# Antibody recognition of a YdhG-like domain-containing protein

The target is a bacterial YdhG-like domain-containing protein.

Target sequence: MAKQKIELNSEVSAFLDALEHPLRPVIEELRIGILSADNNLTESIKWNGPNYSLGGEDRITMRVQPPTSASIQLIFHRGAKKQERPKSKLIDDPSNLLIWKENDRAVATFKSVADLEEEQPHLTAIVKKWLSAAK

Starting antibody Fv, numbered sequentially along each chain: VH: EVQLQESGPSLVKPSQTLSLTCSVTGDSILFGFLSWIRKFPGNKLEYMGYIMMNDDTYYHPSLKSRISITRDTSKNQYYLQLNSVTTEDTATYYCARNGGIYWGQGTSVTVSS VL: DIVLTQSPATLSVTPGDSVSLSCRASQSIHINLHWYQQKSHESPRLLIKFANQLESGIPSRFSGSGSGTDFTLSINSVETEDFGMYFCQQIYTDLWTFGGGTKLEIK

Folding the sequences together gives this model.
């Protein structure tokens, strides 16, 4: 099976180049992993990091600052607009990759490429579920 | 447009707690770095600390024992609490977002008996 | 802690002069340095991010250079509106620190 070609946003790449993060390989794998989950995702810089939107609504934000941080985090959310809070967690995560802050806000943490390679199938499933449930 | 506005007392007595509010309009405070910065007489700036969208906080080591930064996303406000103030805490206090890209107007606080 | 040392502390110039302001970091911060201007009774304003990237809306007479430990803010042909304080800030570590500032004043 040929690998899917993913077009990375050049302004995000320039931001990350300037940042000189030691975990840039983890960041690059995450960018590709997120974008490959849905062809309609767009990538931008928002809130001091890579940000992923679907249909104009922000859904996933990557924490990449400060560059001396020992990990990269993905924050799953429903964007800035105020919405009714769900009565239960927005998705089911049997892999326990997500640490929940609210029923509609959760965090995944990655410290190495090896961690990410091990979790990649779970991450892909979570991204797809999140985008569907956060509508 | 994003606007930040500090509010709170302009005069606080030594040993009391300084409590300041940052009210934000034009963007949600759920995201980004939500910071407090102060400027001392003599034009020295100090980054006091911040709270992030993952709810982690980071505080200047010299303040860590007496500082707290919290937020209330329903009011779109975030807060500074600085305990046990002395005259050395006399400064202009700023709220700021995203590492200093957006700044409030600043509020002057004097610590005096 | 990363210490940023700005020099000179005060720089007196005539409008039309070109000037350079120095910021030195106590250890390498690569290009993780911002420059701010603060005029009297105003909040700081971001001028340059990541050592050399001019912020939108800032006049092109401002420029930044350097990496590692030595950084420079240059103002080509100072205008009367440029007088005030200039601060550098490092964003490399969790503890974001400022330099002591350079006062740019009319001669």
């Amino acid at each position: 099976m040929a690998k899917q070609k993913i077009e990375l946003n050049s302004e995000v790449s320039a931001f990350l180049d300037a940042l000189e993060h030691p975990l840039r390989p983890v960041i690059e794998e995450l960018r590709i992993g997120i974008l490959s989950a849905d062809n309609n995702l767009t990538e931008s810089i928002k809130w001091n990091g890579p940000n992923y939107s679907l249909g104009g609504e922000d859904r996933i934000t990557m924490r990449v600052q400060p560059p001396t941080s020992a990990s990269i985090q993905l924050i799953f959310h429903r964007g800035a607009k105020k919405q009714e809070r769900p009565k239960s967690k927005l998705i089911d995560d049997p892999s326990n990759l997500l640490i929940w802050k609210e029923n509609d806000r959760a965090v995944a943490t990655f410290k190495s490429v090896a961690d990410l390679e091990e979790e990649q199938p779970h991450l892909t499933a979570i991204v797809k579920k999140w985008l569907s449930a956060a509508k | 447009e994003v606007q930040l506005q500090e509010s709170g007392p302009s005069l606080v007595k030594p040993s009391q707690t300084l409590s300041l509010t940052c009210s934000v309009t034009g963007d949600s405070i759920l995201f980004g770095f939500l910071s407090w910065i102060r400027k001392f007489p003599g034009n020295k700036l100090e980054y006091m600390g911040y709270i992030m969208m993952n709810d982690d906080t980071y505080y200047h080591p010299s303040l860590k024992s007496r500082i707290s930064i919290t937020r209330d996303t329903s009011k779109n406000q975030y807060y500074l609490q600085l305990n046990s103030v002395t005259t050395e805490d006399t400064a202009t206090y700023y709220c700021a977002r995203n590492g200093g890209i957006y700044w409030g107007q600043g509020t002057s606080v004097t610590v005096s008996s | 802690d990363i210490v940023l040392t700005q020099s000179p502390a005060t720089l007196s110039v005539t409008p039309g002069d070109s000037v350079s302001l120095s910021c030195r970091a106590s250890q390498s911060i690569h290009i993780n340095l911002h420059w701010y201007q603060q005029k009297s009774h105003e909040s700081p304003r971001l001028l340059i991010k990541f050592a050399n990237q001019l912020e939108s809306g800032i006049p092109s007479r401002f420029s930044g250079s350097g990496s590692g430990t030595d950084f420079t803010l240059s103002i080509n042909s100072v205008e009367t509106e440029d007088f005030g304080m200039y601060f550098c800030q490092q964003i490399y570590t969790d503890l974001w620190t400022f330099g002591g500032g350079t006062k740019l004043e009319i001669k």

All structures and binding outcomes here are computed predictions, not measurements.

## 1. Heavy F31L and N98T, light F50L

Computed against the starting design, the first reference, heavy F31L and N98T with light F50L are negative for binding. In the reference, heavy Phe31 lies against target Trp47, His77, Gly79 and Ala80, heavy Asn98 meets target Asn48, and light Phe50 grazes target Phe15, Leu19 and Gln65. The variant cannot be placed reliably, so its contacts offer no explanation.

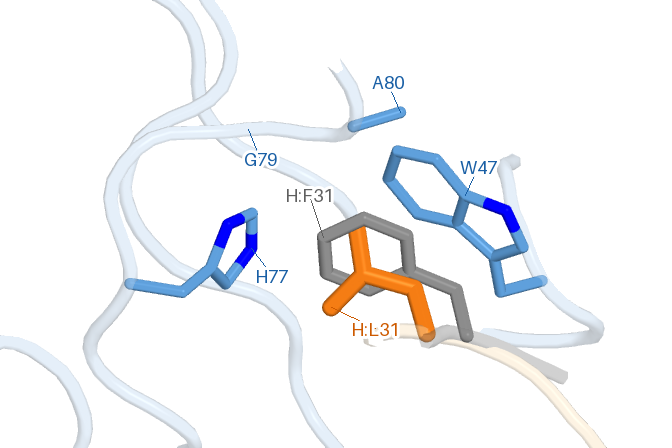
Heavy F31L beside target Trp47, His77, Gly79 and Ala80, with the old side chain gray, the new one orange and target residues blue. Throughout, dashed lines are the polar contacts of just the one model drawn; the description keeps to bonds found in a majority of the models.

## 2. Heavy F31L

As a result of heavy F31L alone, predicted affinity increases greatly. In CDR-H1, leucine covers the same target residues as phenylalanine: Trp47, His77, Gly79 and Ala80. Elsewhere, heavy Tyr50 gains a hydrogen bond to target Arg63, while heavy Met53 and Asn54 reach target His77 and Ile75, respectively. Heavy Leu30 leaves target Arg105, and heavy Phe33 leaves target Gln65.

The smaller hydrophobic side chain may let CDR-H2 settle closer. This variant becomes the reference, and the loss in trial 1 now points to one or both accompanying mutations.

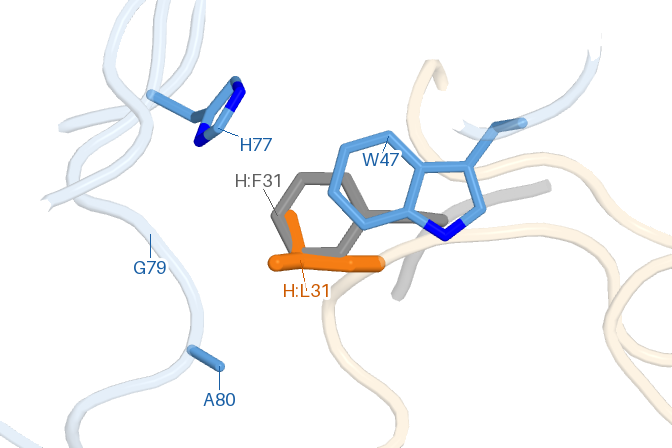
Heavy F31L with target Trp47, His77, Gly79 and Ala80.

## 3. Heavy M53Q

It would seem that heavy M53Q leaves predicted affinity far lower than the reference's. The CDR-H2 methionine spans target Thr61, Ile75 and His77, of which glutamine keeps only Ile75, although the backbone hydrogen bond to target Arg105 survives. Heavy Leu31 loses target Gly79 and Ala80, and heavy Tyr50 loses its bond to target Arg63. A new hydrogen bond from the heavy Asn54 backbone to target Lys101 does not compensate. The two side chains are similar in length, so a polar amide probably suits this patch less well than a nonpolar thioether.

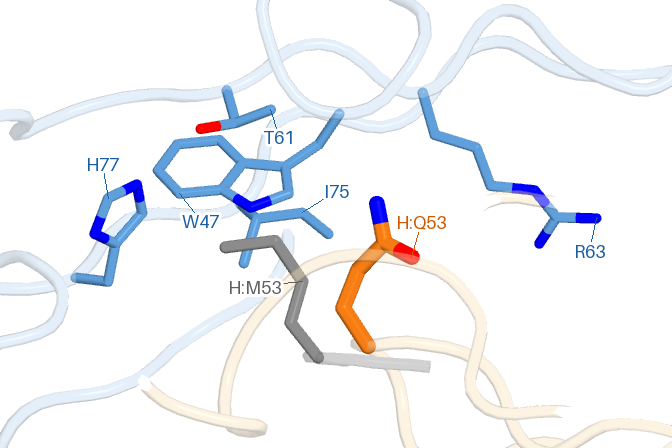
Heavy M53Q with target Trp47, Thr61, Arg63, Ile75 and His77.

## 4. Heavy F33W, light W96R

Computed against the reference, heavy F33W with light W96R is positive for binding. The larger ring at heavy position 33 stays against target Trp47. In CDR-L3, light Arg96 brushes target Gln65, whereas the tryptophan had no steady partner. Heavy Asp56 gains a salt bridge to target Arg63 and a hydrogen bond to target Gln73, while heavy Tyr58 leaves target Arg63 and light Asn32 leaves target Pro67.

The benefit may be indirect, arising through heavy Asp56, and cannot be assigned to either mutation. Both pass into the new reference.

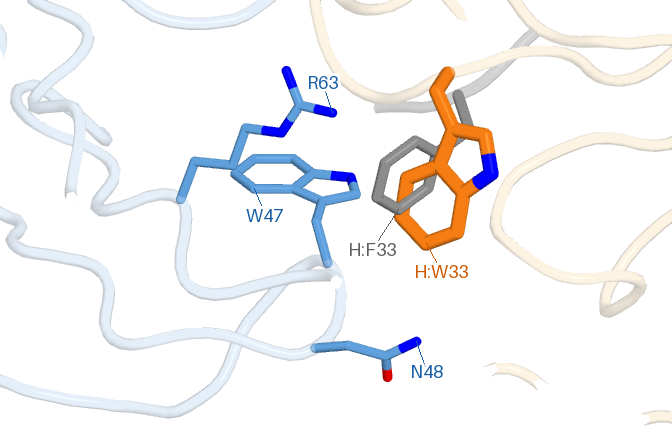
Heavy F33W with target Trp47, Asn48 and Arg63.

## 5. Heavy N54W, light I91V and R96S

As a result of heavy N54W with light I91V and R96S, predicted affinity decreases sharply. Heavy Asn54, in CDR-H2, hydrogen-bonds to target Gln73 and rests on target Ile75 and Val107. Tryptophan spreads farther, onto target Arg63 and Lys101, but gives up that bond. Heavy Asp56 also loses its bond to target Gln73, and heavy Met53 loses target Thr61. Both light-chain mutations remove faint contacts with target Gln65. The indole may crowd its neighbours, though its effect is not isolated.

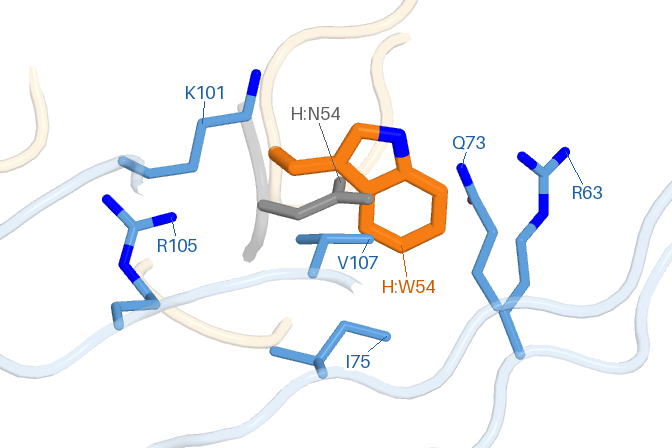
Heavy N54W with target Arg63, Gln73, Ile75, Lys101, Arg105 and Val107.

## 6. Heavy G32L and N54Y

It would seem that heavy G32L and N54Y leave modelled affinity much lower. Heavy Leu32 only skims target Trp47, as glycine did. Heavy Tyr54 touches target Ile75, Lys101 and Arg105, but loses the Gln73 bond and Val107 contact. The pose shifts, adding contacts with target Ala80 and Gln65, while heavy Met53 and Asp56 again lose target Thr61 and Gln73. These repeated losses suggest that a large ring at heavy position 54 disturbs CDR-H2, although the leucine may also contribute.

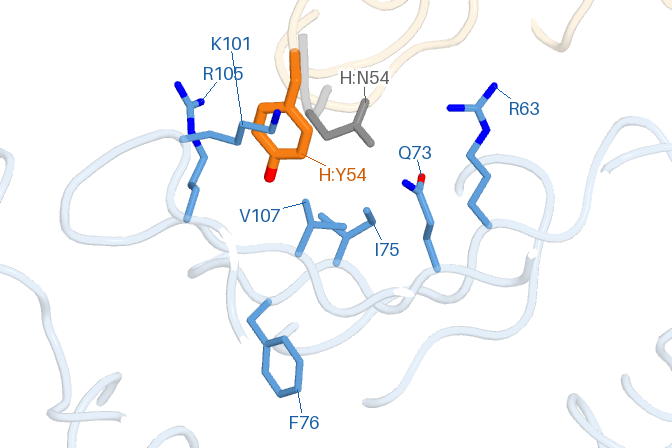
Heavy N54Y with target Arg63, Gln73, Ile75, Phe76, Lys101, Arg105 and Val107.

## 7. Heavy D56G

Computed against the reference, heavy D56G is strongly negative for binding. The CDR-H2 aspartate forms a salt bridge with target Arg63 and a hydrogen bond with target Gln73, whereas glycine makes no lasting contact. With no other contact changing, the missing carboxylate is the likeliest cause, perhaps compounded by a more flexible loop.

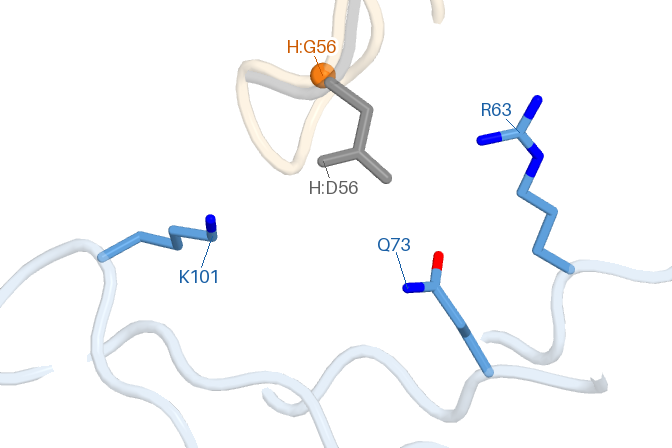
Heavy D56G with target Arg63, Gln73 and Lys101.

## 8. Heavy W33K and N98I

As a result of heavy W33K and N98I, expected affinity decreases steeply. In the reference, heavy Trp33 leans on target Trp47, which heavy Asn98 in CDR-H3 only just reaches. The variant has no dependable pose. Replacing an aromatic surface with a positive charge near target Arg63 is plausibly costly, but the two mutations cannot be separated.

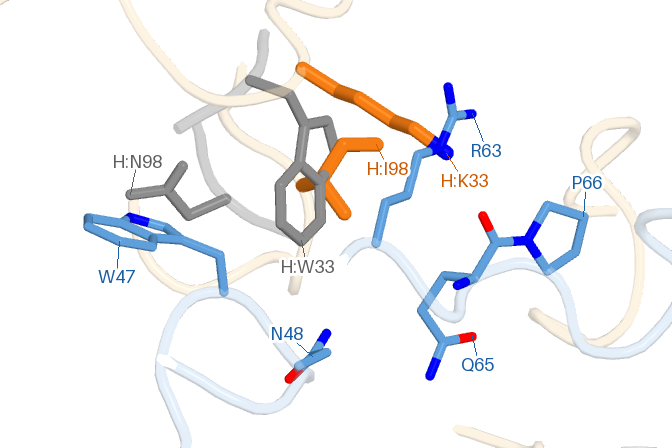
Heavy W33K and N98I, laid onto the reference pose, with target Trp47, Asn48, Arg63, Gln65 and Pro66.

## 9. Heavy G32S, light H30R

It would seem that heavy G32S with light H30R leaves predicted affinity far lower. Heavy Gly32 sits at the edge of target Trp47, and light His30 in CDR-L1 hydrogen-bonds to target Glu20. Arginine could in principle pair with that glutamate, but no trustworthy pose emerges, and the loss remains unexplained.

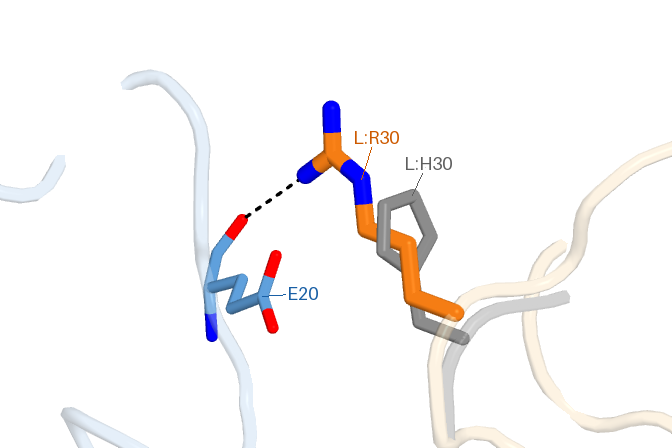
Light H30R with target Glu20.

## 10. Heavy M53L, light F50Y

Computed against the reference, heavy M53L with light F50Y is strongly negative for binding. Heavy Leu53 keeps target Ile75 and the backbone bond to target Arg105, but loses target Thr61. In CDR-L2, light Phe50 contacts target Phe15, Asn48 and Gln65; tyrosine retains Phe15 and hydrogen-bonds to Gln65, but drops Asn48. Heavy Asp56 also loses its bond to target Gln73. Branched leucine may lack methionine's reach, although either mutation could be responsible.

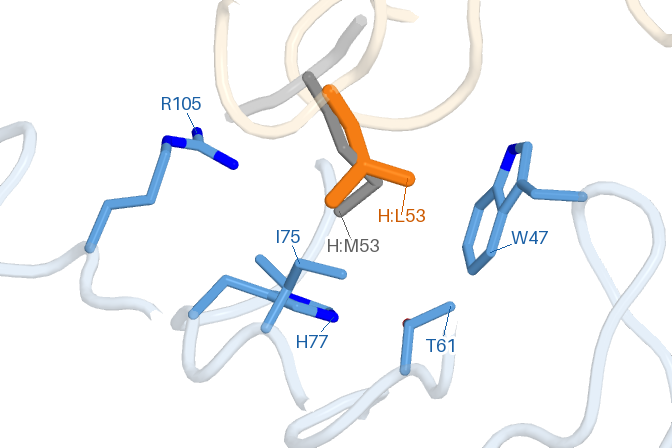
Heavy M53L with target Trp47, Thr61, Ile75, His77 and Arg105.

## 11. Heavy L31K and N54W, light Y92I

As a result of heavy L31K and N54W with light Y92I, predicted affinity decreases greatly. In the reference, heavy Leu31 occupies the patch around target Trp47, heavy Asn54 bonds to target Gln73, and light Tyr92 in CDR-L3 lies along target Pro67 and Thr68. The variant's placement is too uncertain to give new contacts. Charge at a hydrophobic site and bulk in CDR-H2 are both possible causes.

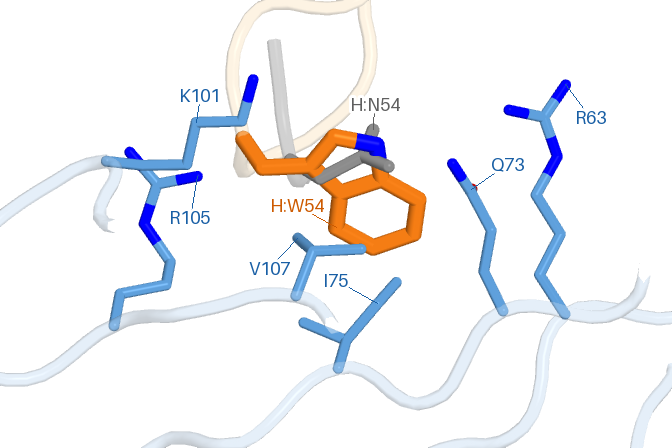
Heavy N54W, laid onto the reference pose, with target Arg63, Gln73, Ile75, Lys101, Arg105 and Val107.

## 12. Heavy M53L, light F50V

It would seem that heavy M53L with light F50V leaves computed affinity much lower. The mutations replace the methionine against target Thr61 and Ile75 and the ring against target Phe15, Asn48 and Gln65. Shorter side chains might leave both sites underfilled, but without a credible pose this is conjecture.

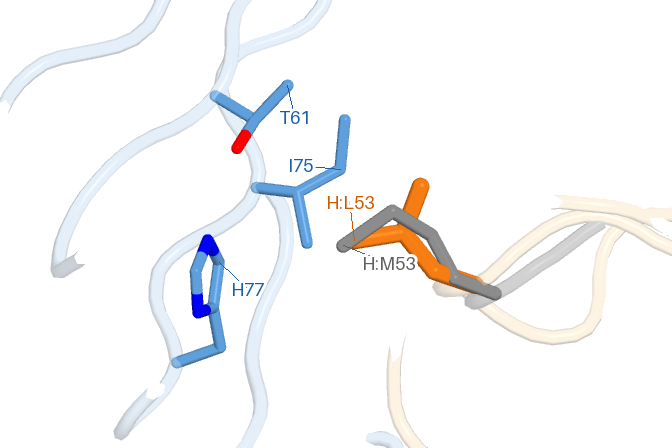
Heavy M53L with target Thr61, Ile75 and His77.

## 13. Heavy M52F and N54D, light Y92L

Computed against the reference, heavy M52F and N54D with light Y92L are positive for binding. Heavy Phe52 lies against target Arg63, as methionine did. Heavy Asp54 keeps target Ile75 and Val107, and trades the Gln73 hydrogen bond for a salt bridge to Arg63. Light Leu92 loses target Pro67 but retains its contact and backbone hydrogen bond with target Thr68.

Heavy Trp33 gains a hydrogen bond to the backbone of target Trp47 and contacts with target Arg63 and Gln65. The bonds from heavy Asp56 to target Gln73 and from light His30 to target Glu20 disappear. Aspartate plausibly helps by adding complementary charge without bulk, but no mutation is isolated. All three enter the new reference.

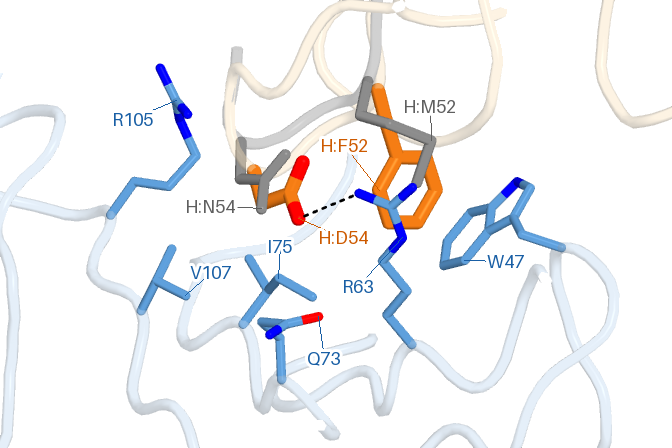
Heavy N54D and M52F with target Trp47, Arg63, Gln73, Ile75, Arg105 and Val107.

## 14. Heavy G32Y

As a result of heavy G32Y, predicted affinity decreases. Tyrosine presses against target Trp47, which glycine hardly reaches. However, heavy Trp33 loses its own packing there, heavy Ser28 leaves target Ala80, and heavy Met53 leaves target His77. The new ring appears to gain its contact at its neighbours' expense.

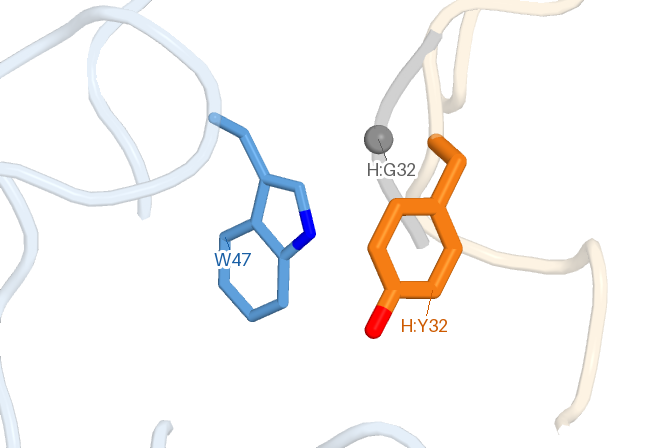
Heavy G32Y with target Trp47.

## 15. Heavy L30M and G32N, light F50I

It would seem that heavy L30M and G32N with light F50I leave modelled affinity far lower. Heavy Met30 only grazes target Arg105, where leucine sat closely, and light Ile50 loses the ring's contacts with target Phe15, Asn48 and Gln65. Heavy Asn32 and the heavy Leu31 backbone form hydrogen bonds to target Trp47, but heavy Trp33 loses both its bond and its packing there, and heavy Ser28 leaves target Ala80. The new bonds apparently cannot repay the lost packing.

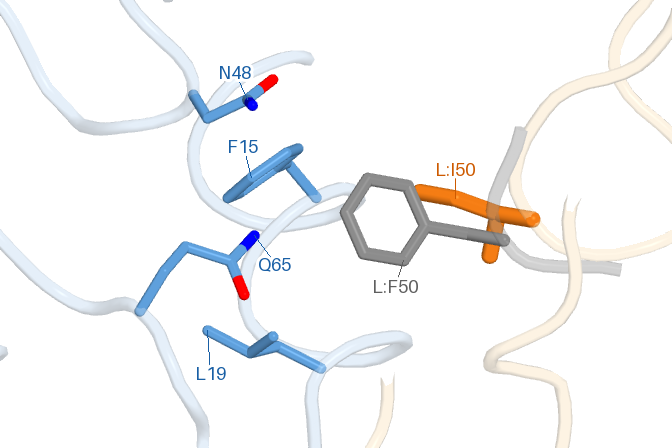
Light F50I with target Phe15, Leu19, Asn48 and Gln65.

## What the predictions favor

The best design is that of trial 13, with predicted binding far better than the start. It carries heavy F31L, F33W, M52F and N54D, and light Y92L and W96R.

Final sequence: VH: EVQLQESGPSLVKPSQTLSLTCSVTGDSILLGWLSWIRKFPGNKLEYMGYIFMDDDTYYHPSLKSRISITRDTSKNQYYLQLNSVTTEDTATYYCARNGGIYWGQGTSVTVSS VL: DIVLTQSPATLSVTPGDSVSLSCRASQSIHINLHWYQQKSHESPRLLIKFANQLESGIPSRFSGSGSGTDFTLSINSVETEDFGMYFCQQILTDLRTFGGGTKLEIK

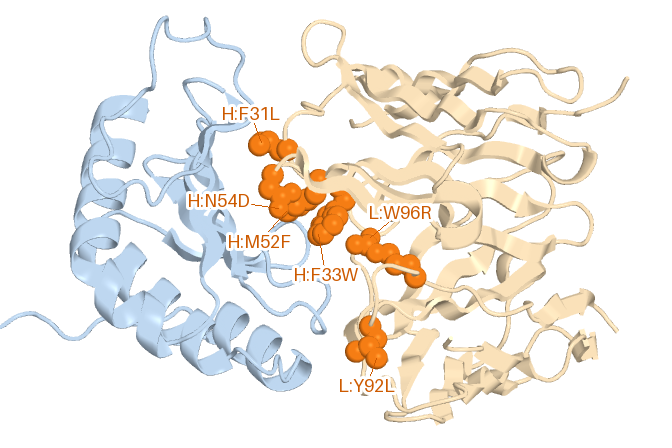
The whole final complex, with the target pale blue, the binder pale orange and side chains that differ from the start as orange spheres.

CDR-H1 and CDR-H2 carry most of the modelled interface, and single mutations give the firmest guidance. On the heavy chain, the predictions favor leucine over phenylalanine at 31 beside target Trp47 and His77, glycine at 32, flexible nonpolar methionine at 53 across target Thr61 and Ile75, and aspartate at 56 facing target Arg63.

Combined mutations give more tentative support to aromatic heavy Trp33 and Phe52 and a small, acidic heavy Asp54, all gathered around target Arg63. On the light chain they favor keeping Phe50 against target Phe15, Asn48 and Gln65, while position 92 can bond to target Thr68 through its backbone as either tyrosine or leucine.

The predictions disfavor added bulk at heavy 32, a polar amide at heavy 53 and removal of the acid at heavy 56. Less certainly, they also disfavor large rings at heavy 54 and lysine at heavy 31 or 33. Above all, they favor side chains that match the target's charge and shape without displacing their neighbours.